# Reshaping a minibinder for a clan AA aspartic protease

An aspartate in the family's signature catalytic motif marks the site on this target, a clan AA aspartic protease from the TACK group.

Target sequence: MRISYYFAEDGYTELGEKIPDIPIVHLIIKVGRKRARGPAIVDTGFDGGIYPNMEIVKMFEGIKPVTKVFLENPIYGVSEFEVYTAEAFLYQGESLTSLGDVKVYIPTEPELLTGEVLIGREILNRKARSLILDMESKQTLIEIP

Starting minibinder, 63 residues: GKLRTYIVTERIKFGRETFEITETYIYDENGKLLEVEIFWKRRKLSPRQKIVKARRSSLRLAR

The predicted pose of the binder on its target:
Amino acid sequence: MRISYYFAEDGYTELGEKIPDIPIVHLIIKVGRKRARGPAIVDTGFDGGIYPNMEIVKMFEGIKPVTKVFLENPIYGVSEFEVYTAEAFLYQGESLTSLGDVKVYIPTEPELLTGEVLIGREILNRKARSLILDMESKQTLIEIP
Amino acid sequence: GKLRTYIVTERIKFGRETFEITETYIYDENGKLLEVEIFWKRRKLSPRQKIVKARRSSLRLAR
């Protein structure tokens, strides 16, 4: 299944310079009867699966994490995350493409949540046949076998 | 069948931030809950969130 998503606008600097458009996919996270959906940033620099926003975090209220891991930034150091599982899908219109079960990485430090959702290499490398960032058309092209 | 929906907006504090989360509860005509839908959008980052974004940049599994 081949799906394309236009890059999203990412705003302007304080001096009025346009920040380059950012590659996204459209993601659904399912936990029980709850389904949350919206844009996720394609982040090949993130080793994990899903980096959540608060909407996603709330879906796991009352659910125990599967495990804990540490993630590190080479400049800012190490932070602890609780790992949860969920079903995930890519969507475009009414079309759904399953990503199967994915890991969601919830920081134990609430200050690490921003409101942006990331999809990292744990999913991209394991679930996609190819990922193409087409700079000419400003589109993310993802093929799921 | 005709579905019934109820929209609930909740304020949640997580750390120093307050989040407004809207959930749509979807019931069948017999009152059975079928699903809860949540939609999120990308939000403009505050100066504090820009610092946080840099901290979470290039997050690597610790060895």

All structures and shifts in binding come from computation, and none has been checked by experiment. Each mutant carries replacements in the binder and is compared with the working design, the best so far.

## 1. W40K/L59W

What happens when strand 3 trades tryptophan for lysine and strand 4 trades leucine for tryptophan?

Result: The calculation strongly disfavors the mutant, and it is dropped. Binder Trp40 had nestled between target Ala36 to Pro39 and Asn53, Glu55, Ile56 and Val117, while binder Leu59 lay against target Tyr51 and Leu71. The mutant cannot be placed reliably. An emptied pocket or crowding by the new ring could be responsible.

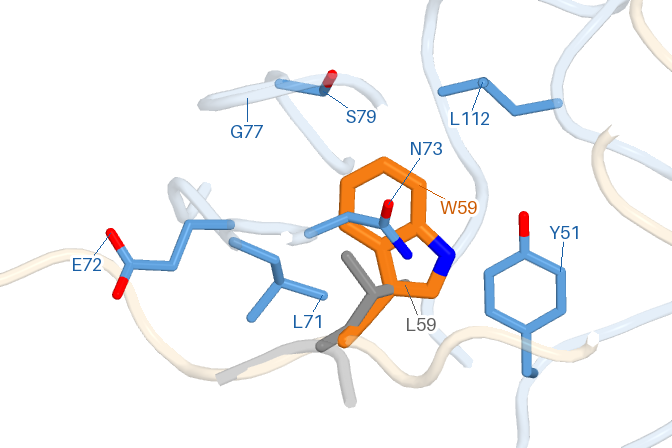
L59W near target Tyr51 and Leu71, with the old side chain gray, the new one orange and target residues blue. Here and below, any dashes link polar atoms that lie close in one sampled model; the discussion ignores those that don't recur across predictions.

## 2. L34M/R43K

Do methionine in strand 3 and lysine in the following loop matter?

Result: The calculation is indifferent, so neither is kept. Binder position 34 only grazes target Arg33 with either side chain, and the lysine preserves arginine's salt bridge to target Glu55.

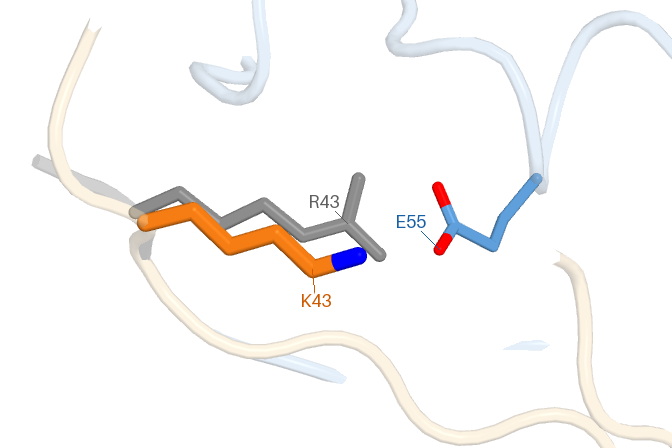
R43K beside target Glu55.

## 3. F14L/I38V

How do smaller hydrophobic side chains fare in strands 1 and 3?

Result: Predicted binding is about the same, and the working design stands. Binder Leu14 retains target Met54 and Pro110 but no longer reaches Leu113. Binder Val38 keeps the backbone hydrogen bonds to target Arg35 and Arg37 and still meets Ala36 and Glu55, which may be why the trimming is tolerated.

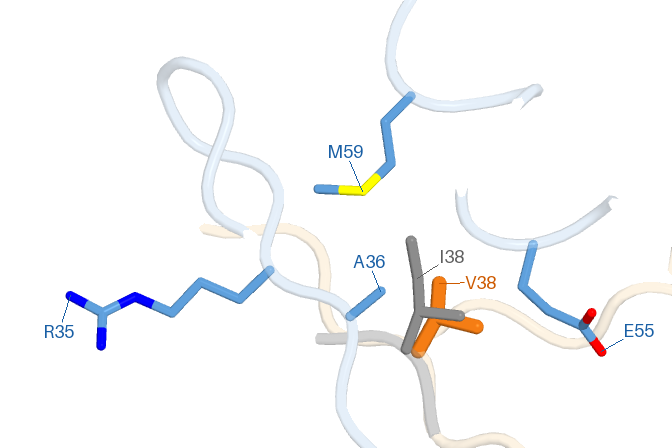
I38V with target Arg35, Ala36, Glu55 and Met59.

## 4. Q49S

What does shortening a helix glutamine to serine do?

Result: The mutant is neither favored nor disfavored and is set aside. Binder Gln49 rested against target Thr114, whereas serine finds no lasting partner. That contact appears dispensable.

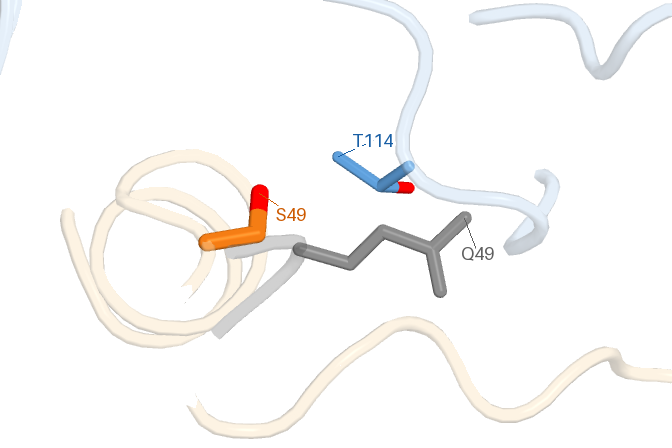
Q49S beside target Thr114.

## 5. R56M

How does the helix respond to methionine in place of arginine?

Result: The calculation favors this mutant, which becomes the working design. Binder Arg56 hydrogen-bonded to target Thr114 and held Glu116 by a salt bridge and a hydrogen bond to its backbone. Methionine gives these up but lies against target Tyr51, Thr114, Glu116 and Leu118, and binder Leu59 gains contact with target Phe46 and Phe81. In these partly hydrophobic surroundings, burying arginine's charge may cost more than its polar bonds repay.

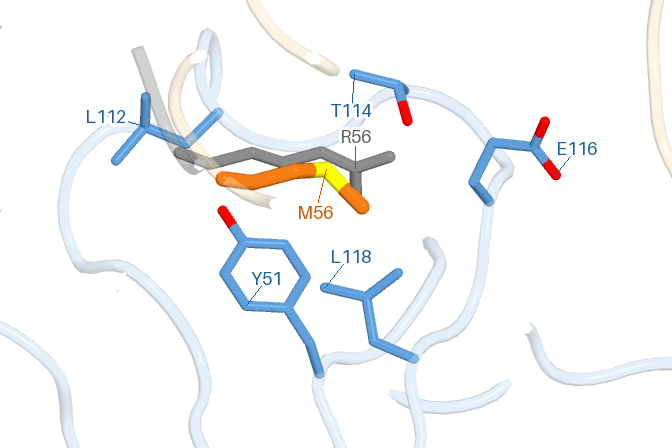
R56M among target Tyr51, Thr114, Glu116 and Leu118.

## 6. E35S

What follows when a strand 3 glutamate becomes serine?

Result: Little changes in the calculation, and glutamate stays. The salt bridge to target Arg35 disappears, and serine only brushes target Arg33. Binder Glu37 now leans on target Arg35, possibly offsetting the loss.

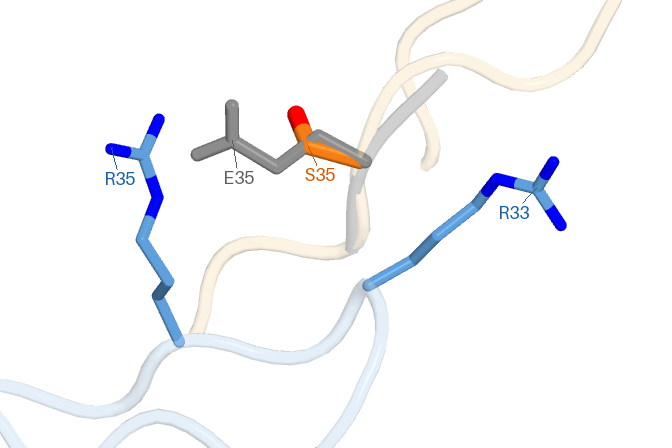
E35S near target Arg33 and Arg35.

## 7. A62R

Does arginine in place of alanine near the binder's C-terminus make a difference?

Result: The calculation has no clear preference, so alanine remains. Arginine touches target Phe70 and Val78 and forms a salt bridge with Glu72, but alanine's backbone hydrogen bond to target Phe70 is lost. Gain and loss may cancel.

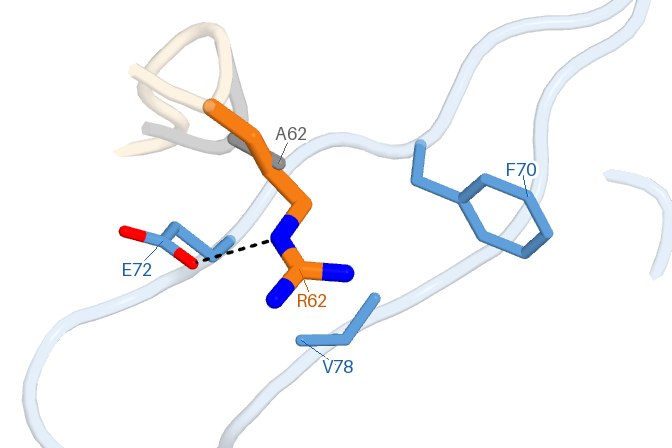
A62R with target Phe70, Glu72 and Val78.

## 8. F14Y/R55F

What comes of pairing tyrosine in strand 1 with phenylalanine in the helix?

Result: The pair is favored by the calculation, and both are carried forward. Binder Tyr14 keeps its predecessor's contacts with target Met54, Pro110 and Leu113. Binder Phe55 retains target Tyr76 and a backbone hydrogen bond to Asn73, and picks up Ile75 while giving up Leu112 and a hydrogen bond to Ser79. Binder Met56 also reaches target Tyr76. An aromatic ring plausibly suits this hydrophobic patch, though neither replacement can be credited alone.

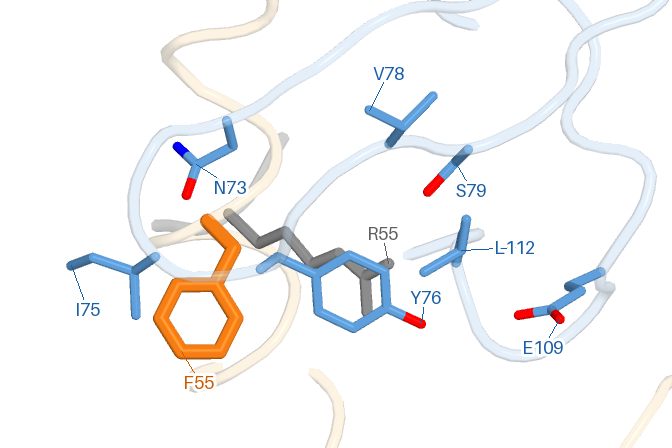
R55F near target Asn73, Ile75, Tyr76, Ser79 and Leu112.

## 9. E37W

How does a bulky tryptophan compare with glutamate in strand 3?

Result: They come out about level in the calculation, and tryptophan is not adopted. Binder Glu37 hardly met target Arg35 and Arg37, while the ring lies across both and Ile28. Added contact alone evidently need not improve predicted binding.

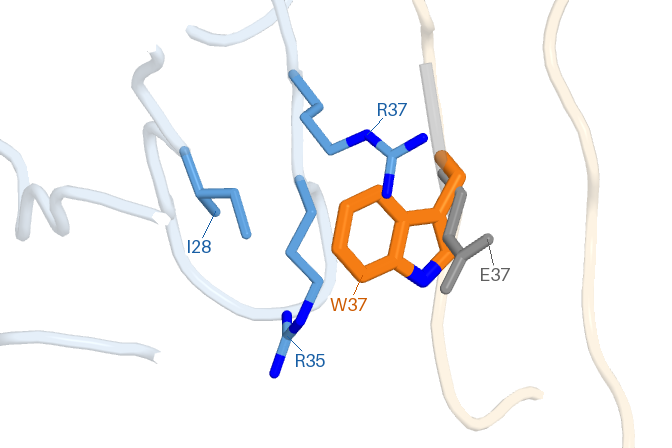
E37W with target Ile28, Arg35 and Arg37.

## 10. I38M

What if a branched isoleucine in strand 3 becomes a flexible methionine?

Result: Computed binding hardly moves, so isoleucine stays. Methionine preserves the backbone pairing and the contacts with target Ala36 and Glu55, and extends to Met59. Since valine was tolerated too, the exact hydrophobic shape seems secondary here.

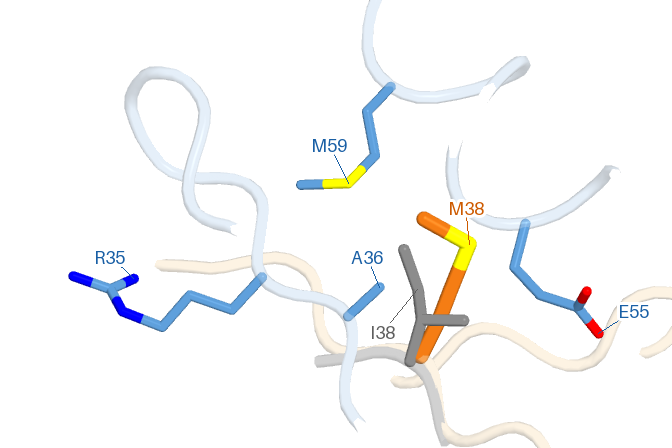
I38M with target Arg35, Ala36, Glu55 and Met59.

## 11. V36Y/W40E

How does strand 3 fare with tyrosine for valine and glutamate for tryptophan?

Result: This mutant is heavily disfavored by the calculation and is discarded. Binder Val36 had touched target Lys34 while pairing with the backbone of Arg33 and Arg35, and binder Trp40 filled the pocket lined by target Leu27, Ile56 and Val117. No dependable pose emerges. Both mutants that put a charge in place of Trp40 do badly, which points to the lost ring, although neither isolates it.

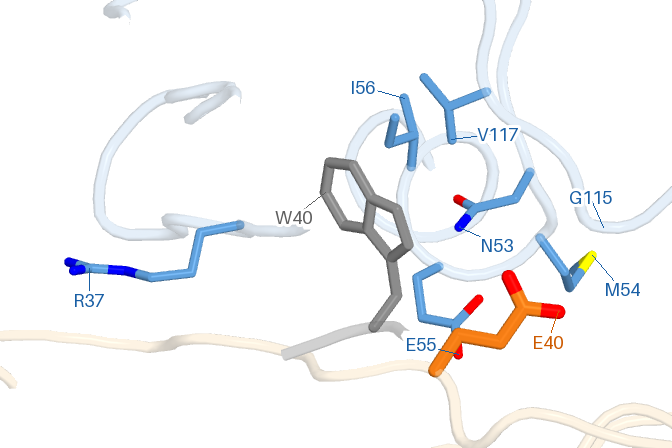
W40E, laid onto the earlier design's pose, near target Arg37, Asn53, Glu55, Ile56 and Val117.

## 12. L34W/S58N

What is the effect of tryptophan in strand 3 with asparagine just after the helix?

Result: The calculation treats the pair as neutral, and neither is retained. Binder Trp34 makes a backbone hydrogen bond to target Arg33, which leucine only skimmed. Binder Asn58 repeats serine's backbone bond to target Asn73, an interaction that probably asks little of the side chain.

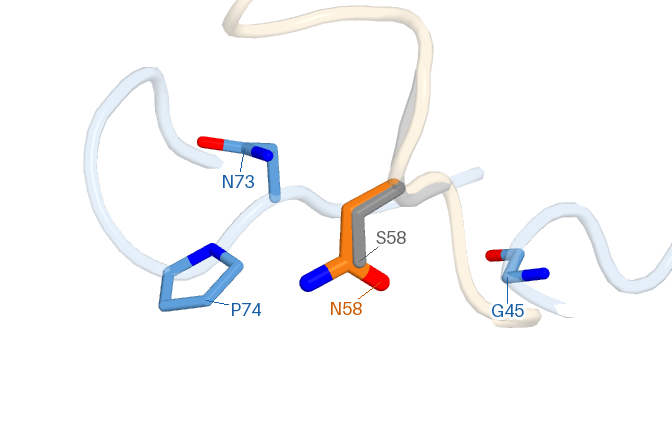
S58N near target Gly45, Asn73 and Pro74.

## 13. F19Y

Does adding a hydroxyl to a strand 2 phenylalanine matter?

Result: Tyrosine is favored by the calculation and enters the working design. Either ring sits against target Met54, so the direct contact does not explain the gain. Elsewhere, binder Arg16 engages target Glu111 through packing and a backbone hydrogen bond, binder Glu23 gains a salt bridge to target Lys34, and binder Leu45 leaves target Glu116. The benefit may come from a subtle repositioning of the hairpin.

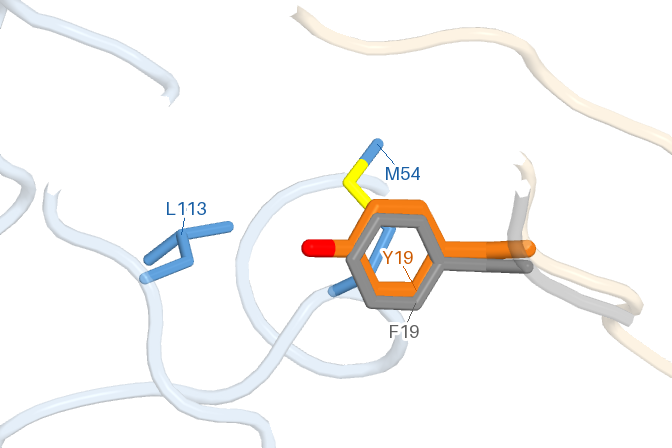
F19Y beside target Met54 and Leu113.

## 14. E20I/M56Q

What do isoleucine in strand 2 and glutamine in the helix change?

Result: The prediction is essentially unchanged, and the pair is not kept. Binder position 20 stays at the fringe of target Glu55. Binder Met56 touched target Tyr51, Tyr76 and Leu112, whereas glutamine touches Tyr51 and Leu118 and hydrogen-bonds to Thr114. A polar but uncharged side chain therefore seems acceptable.

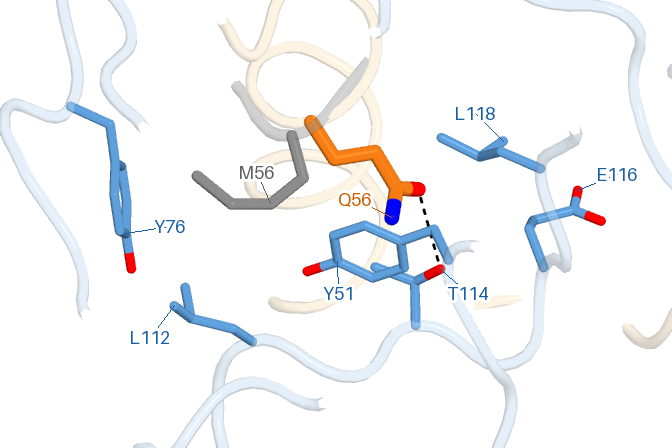
M56Q among target Tyr51, Tyr76, Leu112, Thr114 and Leu118.

## 15. V36I/M56R

What happens when arginine returns to the helix, alongside isoleucine in strand 3?

Result: The calculation disfavors the combination, so the working design stands. Binder Ile36 reproduces valine's contacts. Binder Arg56 regains its bonds to target Thr114 and Glu116 but lacks methionine's contacts with Tyr76 and Leu112. Given the outcome of R56M alone, arginine is the likelier cause.

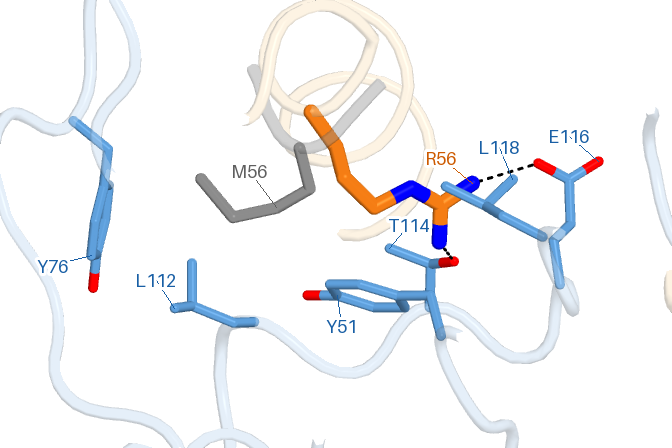
M56R among target Tyr51, Tyr76, Leu112, Thr114 and Glu116.

## 16. G15K

How does lysine compare with glycine in the loop joining strands 1 and 2?

Result: Lysine is disfavored by a wide margin in the calculation, and glycine stays. Binder Gly15 scarcely met target Pro110 and Glu111. Lysine rests against that glutamate, but binder Arg16 loses its hold there, and binder Glu23 loses its salt bridge to target Lys34. Glycine may permit a turn geometry that lysine cannot readily adopt.

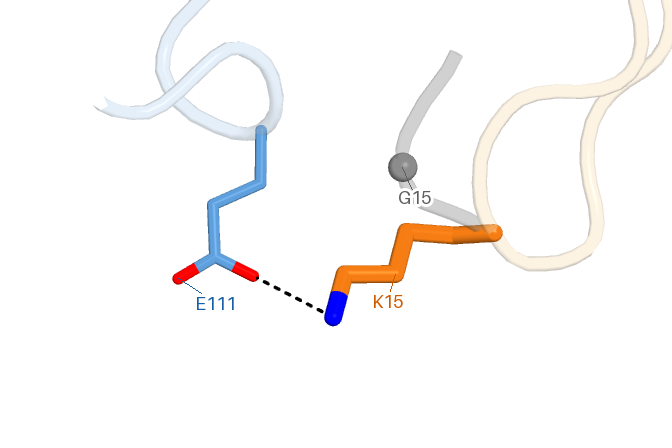
G15K beside target Glu111, with the old binder laid onto the new pose.

## The overall best design

Mutant 13, carrying F14Y/F19Y/R55F/M56 in place of the original residues, is strongly favored over the start by the calculation.

Final sequence: GKLRTYIVTERIKYGRETYEITETYIYDENGKLLEVEIFWKRRKLSPRQKIVKAFMSSLRLAR

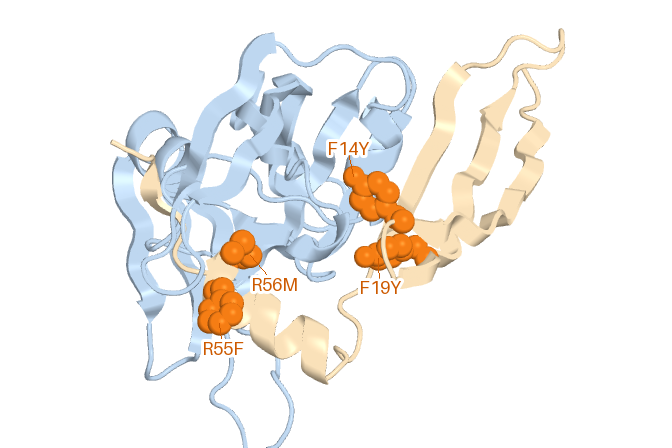
The whole final complex, with the target pale blue, the binder pale orange and side chains that differ from the start as orange spheres.

## What this target wants

The modelled interface rests on backbone pairing, with binder strand 3 along target Arg33 to Arg37 and strand 4 beside target Asp47 and Glu72. On that frame, the predictions favor keeping binder Trp40 in its pocket and Leu59 against target Tyr51 and Leu71, though both were changed only in pairs.

In the binder's hairpin, they favor tyrosine at 19 against target Met54 and glycine at 15. In the helix, they favor an uncharged side chain at 56, with methionine and glutamine both acceptable. Binder Phe55, beside target Ile75 and Tyr76, is favored jointly with binder Tyr14. Position 38 of the binder accepts several hydrophobic shapes, and the replacements tried at 20, 34, 35, 37, 43, 49, 58 and 62 make little difference.

The predictions argue against a charged residue at binder position 40, lysine at 15, and arginine at 56, even though that arginine offers a salt bridge.